Engineer: The target is 2-amino-4-hydroxy-6-hydroxymethyldihydropteridine diphosphokinase from Kineococcus: MRGVLALGANTGDRAANLHAALAALDALDGLDVEAVSSFVETAPVGAVPDQPDFLNAVALVRTTLDPHALLRACHAVEAAVGLDRASKVPDGPRPIDVDVVTLGDVVLDEDGLVLPHPRARERAFVLGPWLELDPDAELPGPRGGRVADLLARVAP

The starting design is an 88-residue minibinder: SAEARERRRLIAKNLRTSMFILGFIEEMMKSKGATEEIRRTFAELSARYEEKKAAFAASGGEVEKDIKLLPEARALLAEVRKLQARVQ

Here is the predicted structure of the unmutated complex.
Amino acid sequence: MRGVLALGANTGDRAANLHAALAALDALDGLDVEAVSSFVETAPVGAVPDQPDFLNAVALVRTTLDPHALLRACHAVEAAVGLDRASKVPDGPRPIDVDVVTLGDVVLDEDGLVLPHPRARERAFVLGPWLELDPDAELPGPRGGRVADLLARVAP
Amino acid sequence: SAEARERRRLIAKNLRTSMFILGFIEEMMKSKGATEEIRRTFAELSARYEEKKAAFAASGGEVEKDIKLLPEARALLAEVRKLQARVQ
């Protein structure tokens, strides 16, 4: 089954953290990273001034993992990269976020997992890199649509 | 065959993992600097990666070529992981 993952880093060596996460994901049994977008720099969302910009990327994956197993794999990669490369401050910022955007056409709304990712349709830093990898990309579900159309609405 | 398809999958996976780790090493060299020896080893392994990537594409799934490529892709990954440990 094909899936779409979104990666983001805004602390430490952001590009190194993205590469470490991709290596860790691709090394897992039942998960192959088939394509990765360009790394794009985006401004932080929110009111806090002087935060470093994020580096964002999208990965197309092939997996035999079910939705909850894929989420656990993403969390394990976040923890592994965070443990190896993060500050030692408890509850501090993590050097990497790995989100599940889609897994095939699965539509799920369960405790701890919503697929497709509920905010992907609003995020140019997800939609743009996804479109780079797949010009015909579609976000499934009732709030979905062609990624090109969704991107045009949020990044005119 | 199933064996040939699995062999191609394993070659591709070893090359992709090598690619991601080489990207990590490159970023670490930019941020922390690197000795001439580390830079030279990185350049050599990057060239081997590109050579094996091209050979994999050119093989087109030909069994004899892929039988030779799998151990070469594994050996490349092993050397890339050694260099990774030196820059972490």
């Amino acid at each position: 089954m094909r899936g779409v993952l979104a990666l983001g880093a805004n602390t430490g060596d952001r590009a190194a953290n993205l590469h470490a996460a991709l290596a860790a994901l691709d090394a897992l049994d039942g998960l192959d990273v088939e394509a990765v977008s360009s790394f794009v720099e985006t401004a932080p969302v929110g009111a806090v001034p002087d935060q470093p910009d994020f580096l964002n990327a999208v990965a197309l994956v092939r997996t035999t993992l079910d939705p909850h197993a894929l989420l656990r794999a993403c969390h394990a990669v976040e923890a592994a990269v965070g443990l190896d490369r993060a500050s030692k401050v408890p509850d501090g910022p993590r050097p990497i976020d790995v989100d599940v955007v889609t897994l095939g056409d699965v539509v799920l709304d369960e405790d701890g997992l919503v697929l497709p990712h509920p905010r992907a349709r609003e995020r140019a830093f997800v939609l743009g890199p996804w479109l780079e990898l797949d010009p015909d990309a579609e976000l499934p579900g009732p709030r979905g649509g062609r990624v090109a159309d969704l991107l045009a609405r949020v990044a005119p | 065959s199933a064996e040939a398809r699995e062999r191609r999958r394993l070659i591709a996976k070893n090359l992709r993992t090598s690619m991601f780790i080489l990207g990590f090493i490159e970023e670490m060299m930019k941020s922390k600097g690197a000795t001439e020896e580390i830079r030279r080893t990185f350049a050599e392994l990057s060239a081997r990666y590109e050579e094996k990537k091209a050979a994999f594409a050119a093989s087109g799934g030909e069994v004899e070529k892929d039988i030779k490529l799998l151990p070469e892709a594994r050996a490349l990954l092993a050397e890339v992981r050694k260099l990774q440990a030196r820059v972490q």

Where do they meet?

Analyst: Every structure and binding effect here is computed, not measured. The binder's first helix lies across a target helix and strand. At one end, binder Arg9, Lys13, Arg16 and Thr17 meet an acidic patch formed by target Asp26 and Asp32. Midway, binder Phe20 and Phe24 cover largely nonpolar surface. At the other end, binder Glu27 and Ser31 approach target loop residue Asp13.

Engineer: The first step is Lys13Pro + Phe24Met. Binder Lys13 touches target Asp26, salt-bridges Asp32 and hydrogen-bonds to the backbone of Asp26, Leu28 and Leu31. Binder Phe24 rests on target Ala16, Ala20 and Arg85. Is the pair likely to make the binder stickier?

Analyst: No, likely less sticky, and no reliable bound arrangement emerges. Proline cannot replace lysine's bonds and may distort the helix, though either mutation could be responsible.

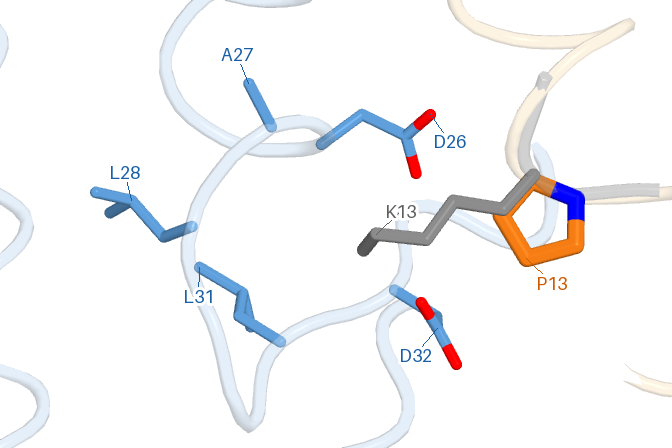
Lys13Pro overlaid on the earlier pose, with the old side chain gray, the new one orange, and target residues including Asp26 and Asp32 blue. Each close-up shows one of several predicted models, with close polar atoms joined by dashes; the text goes by what most predictions agree on, which may be fewer bonds.

Engineer: Binder Phe20 sits against target Leu22, Ala23, Asp26, Val33 and Val36. Does Phe20Tyr favour binding or disfavour it?

Analyst: It strongly favours it in the prediction. The ring keeps those contacts and adds a hydrogen bond to the target's Val33 backbone, which plausibly helps in this setting. This becomes the parent sequence, on which further mutations are made.

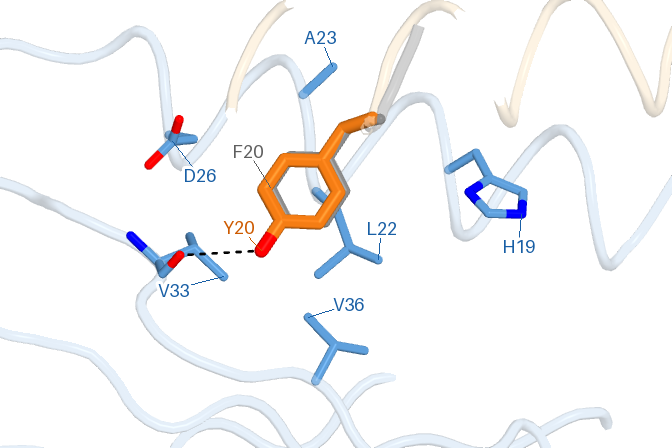
Phe20Tyr among target Leu22, Ala23, Asp26, Val33 and Val36.

Engineer: Binder Arg16 salt-bridges target Asp26 and Asp32 and hydrogen-bonds to the Val33 backbone, while binder Met28 only grazes target Asp13 and Ala16. What's the likely effect of Arg16Tyr + Met28Leu?

Analyst: Likely a large loss in binding, with the binder's placement uncertain. Removing the positive charge between two aspartates is the probable cause, although the mutations aren't separated.

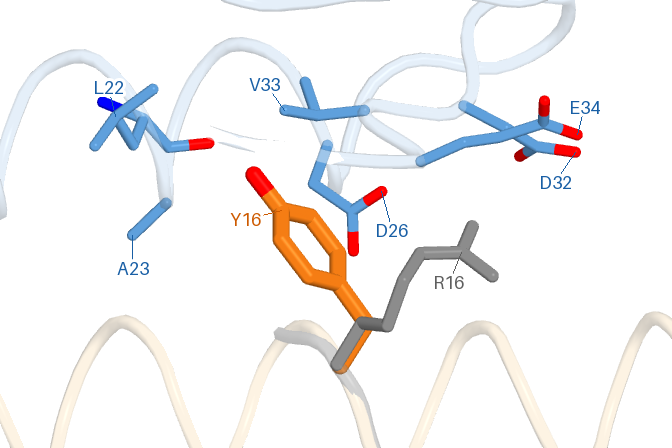
Arg16Tyr overlaid on the parent pose near target Asp26, Asp32 and Val33.

Engineer: Lys13Arg + Arg16Tyr replaces two binder residues that pair with target Asp32 and bond to nearby backbone. Does it bind better?

Analyst: No, it is predicted to bind far worse, without a dependable pose. Arginine at binder position 13 keeps a positive charge, but apparently that is not enough for this pair.

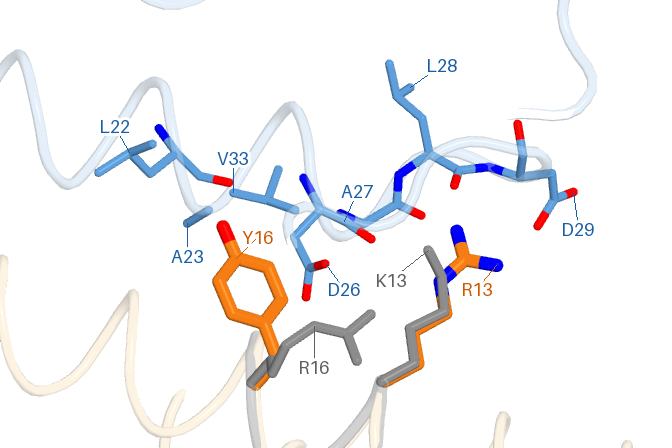
Lys13Arg + Arg16Tyr superimposed on the parent pose beside target Asp26, Leu28 and Val33.

Engineer: Binder Gly23 brushes target His19. Binder Glu27 lies on target Ala15 and Ala16, close to the like charge of Asp13. Is Gly23Lys + Glu27His likely to make the binder stickier?

Analyst: Yes, likely stickier. His27 keeps the alanine contacts and hydrogen-bonds to target Asp13, and binder Lys23, Phe24 and His27 all now lean on target His19. Relief of charge repulsion and fuller packing may both contribute. The pair joins the parent sequence.

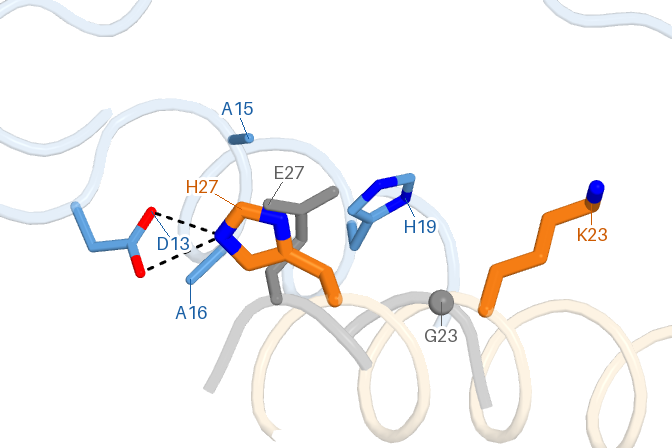
Gly23Lys + Glu27His facing target Asp13, Ala15, Ala16 and His19.

Engineer: Binder Lys13 retains its bonds and now touches target Ala27, while binder Tyr20 covers the patch around target Leu22 and Val33. Does Lys13Met + Tyr20Val favour binding or disfavour it?

Analyst: It is predicted to disfavour it heavily, leaving no trustworthy complex. Methionine lacks lysine's charged tip, and valine is probably too small to stand in for a ring. Either could account for it.

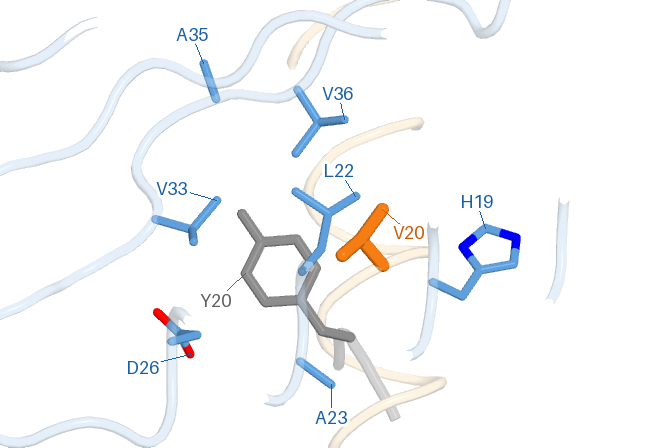
Tyr20Val beside target Leu22, Ala23, Val33 and Val36.

Engineer: Tyr20Phe alone removes the binder hydroxyl that bonds to target Val33. What's the likely effect?

Analyst: Likely a large loss, with no convincing placement. That suggests the hydrogen bond matters in this parent sequence, which keeps Tyr20.

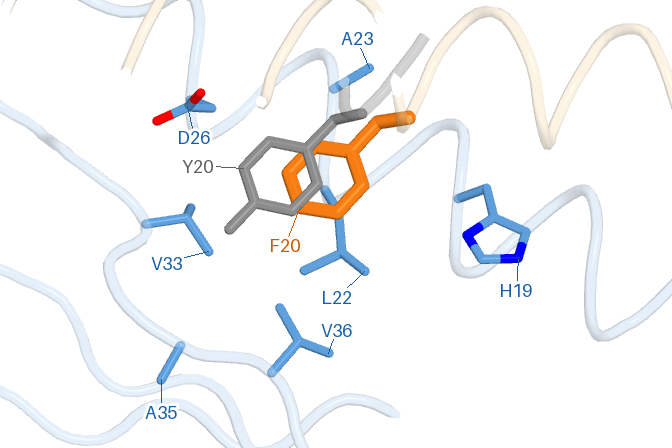
Tyr20Phe near target His19, Leu22, Val33 and Val36.

Engineer: Lys13Asn changes the binder lysine linking target Asp32 with the backbone of Asp26, Leu28 and Leu31. Does it bind better?

Analyst: No, computed binding is much worse, and the pose is unresolved. Asparagine can donate hydrogen bonds, but it is neutral and probably too short to reach those partners.

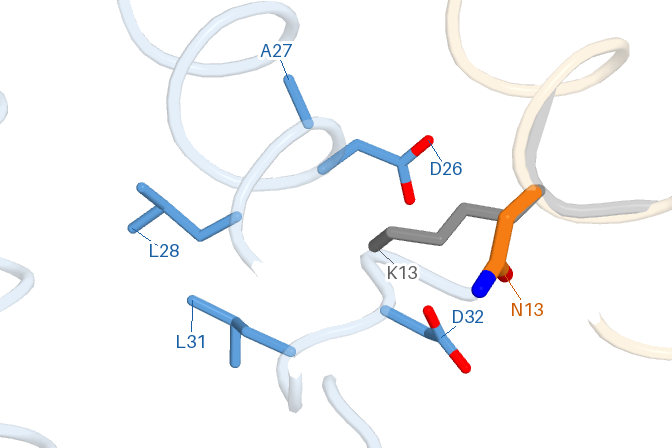
Lys13Asn overlaid on the parent pose by target Asp26, Leu28, Leu31 and Asp32.

Engineer: Binder Tyr20 spans target Leu22, Val33 and their neighbours, and binder Phe24 covers target Ala16, His19 and Ala20. Is Tyr20Lys + Phe24Leu likely to be stickier?

Analyst: No, likely far less sticky, and new contacts can't be assigned reliably. The pair removes two broad rings and brings a charge to mostly nonpolar surface, presumably weakening the central packing.

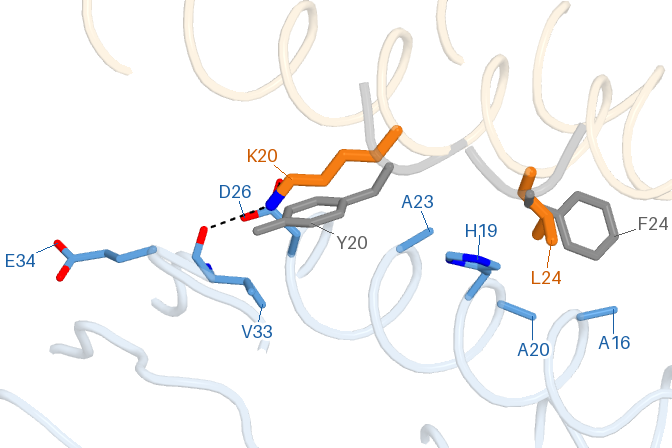
Tyr20Lys + Phe24Leu with target Ala16, His19, Ala20, Ala23 and Val33.

Engineer: Binder Tyr20 still bonds to target Val33, while Glu51, on the binder's second helix, has no lasting target contact. Does Tyr20Phe + Glu51Ala favour binding or disfavour it?

Analyst: It favours it in the model, and both enter the parent sequence. Phe20 keeps the ring contacts without the hydrogen bond, and Ala51 makes no lasting contact either. Since Tyr20Phe alone fares badly from the same parent, Glu51Ala makes the difference. The contacts don't explain why; helix stability or reduced negative charge might be involved.

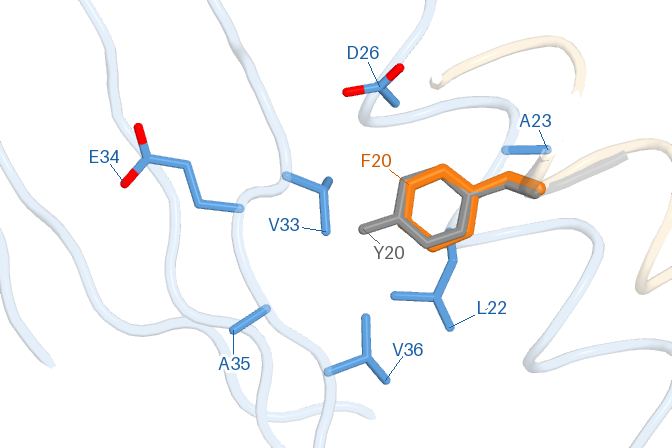
Tyr20Phe against target Leu22, Ala23, Asp26, Val33 and Val36.

Engineer: Binder Phe20 occupies that same patch, and binder His27 touches target Asp13, Ala15, Ala16 and His19. What's the likely effect of Phe20Tyr + His27Leu?

Analyst: Likely a large loss. Leu27 keeps only the alanine contacts, and this time Tyr20 neither touches nor bonds to target Val33. Other contacts shift: binder Arg9 gains a salt bridge to target Asp32, and target His19 gains binder Lys23 but loses Phe24. Losing histidine's hydrogen bond may hurt, though this step doesn't isolate it.

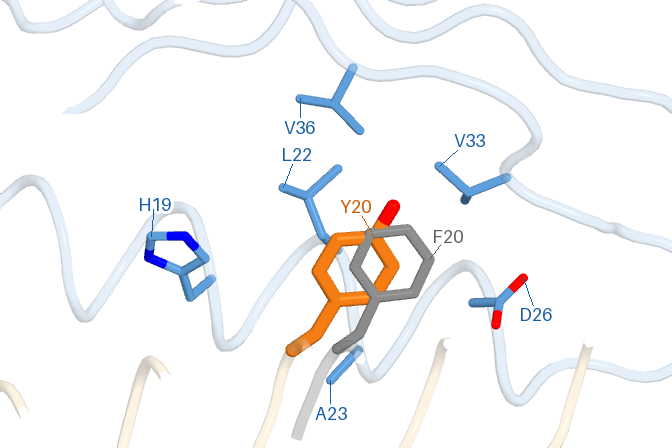
Phe20Tyr alongside target His19, Leu22, Asp26 and Val33.

Engineer: Binder Arg16 bridges target Asp26 and Asp32, and binder Met28 skims target Asp13 and Ala16. Does Arg16Pro + Met28Ile bind better?

Analyst: No, it is expected to bind much worse, with no settled pose. Proline removes the charge and could kink the contact helix. Isoleucine's share is unknown.

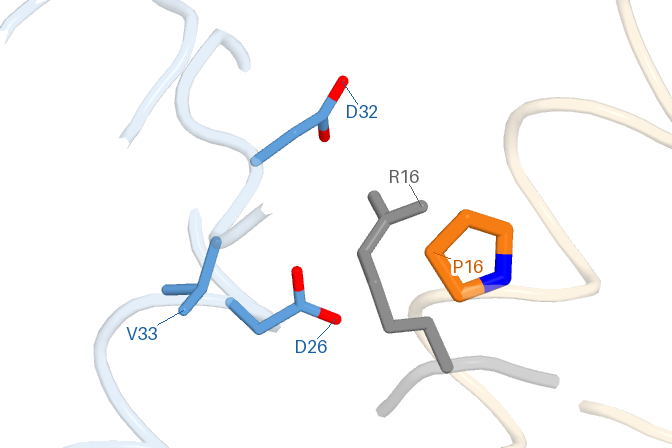
Arg16Pro superimposed on the parent pose near target Asp26, Asp32 and Val33.

Engineer: Besides those salt bridges, binder Arg16 bonds to the target's Val33 backbone. Is Arg16Met alone likely to make the binder stickier?

Analyst: No, likely far less sticky, and the complex is uncertain. Methionine is long and suits helices, so the loss points to arginine's charged, hydrogen-bonding tip.

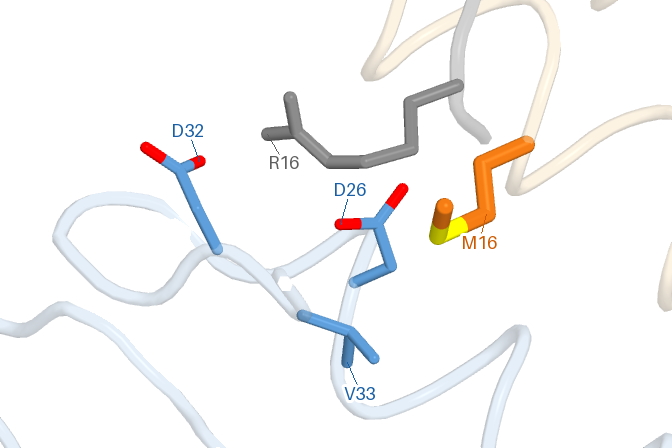
Arg16Met beside target Asp26, Asp32 and Val33.

Engineer: Binder Lys13 holds target Asp32 and nearby backbone, whereas binder Ile21 hardly reaches target Ala23. Does Lys13Phe + Ile21Trp favour binding or disfavour it?

Analyst: It sharply disfavours predicted binding, and no clear pose emerges. Phenylalanine can make none of lysine's polar bonds, a likely cause, though tryptophan's bulk may also interfere.

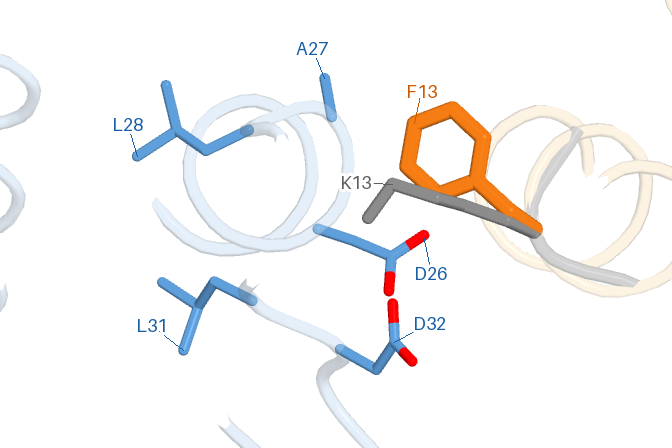
Lys13Phe overlaid on the parent pose among target Asp26, Leu28, Leu31 and Asp32.

Engineer: Arg16Phe puts a ring where the binder's arginine engages target Asp26, Asp32 and Val33. What's the likely effect?

Analyst: Likely a large loss, again without a reliable placement. A nonpolar ring seems a poor partner for two carboxylates and a backbone carbonyl.

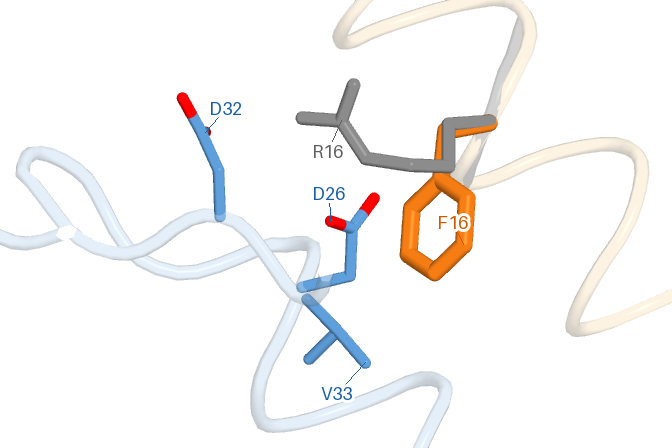
Arg16Phe superimposed on the parent pose by target Asp26, Asp32 and Val33.

Engineer: Which design comes out best overall?

Analyst: The one carrying Gly23Lys + Glu27His + Glu51Ala, with position 20 back at phenylalanine. Its interface is confidently modelled, and it is predicted to bind far better than the start: SAEARERRRLIAKNLRTSMFILKFIEHMMKSKGATEEIRRTFAELSARYEAKKAAFAASGGEVEKDIKLLPEARALLAEVRKLQARVQ

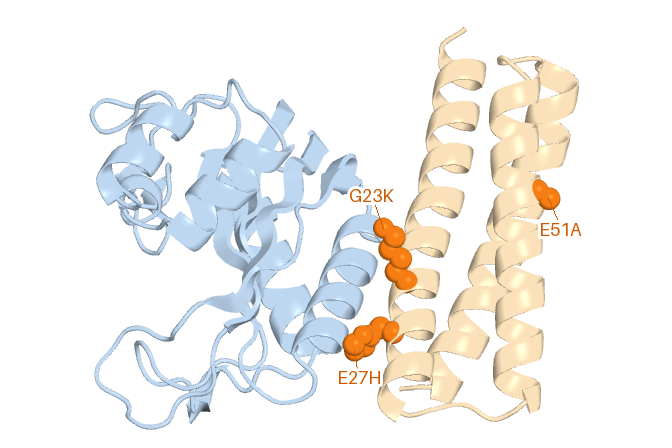
The whole final complex, with the target pale blue, the binder pale orange, and Gly23Lys + Glu27His + Glu51Ala as orange spheres.

Engineer: What does this target want from a binder?

Analyst: The predictions favour long, positive hydrogen-bond donors at the acidic patch, specifically binder Lys13 and Arg16, with Thr17 also bonding to target Asp26. Every variant replacing that lysine or arginine fares worse.

In the middle, they favour aromatic rings at binder positions 20 and 24, although nonaromatic replacements appear only in paired mutations. Whether tyrosine or phenylalanine suits position 20 depends on the remaining sequence, including position 51, where alanine helps the Phe20 design without a steady target contact.

Near target Asp13, they favour hydrogen-bonding partners, binder His27 and Ser31. Histidine shares its credit with Lys23, which has no steady contact in the final complex. They argue against proline in the contact helix, neutral residues at binder positions 13 and 16 and, more tentatively, an acidic or purely nonpolar side chain at 27.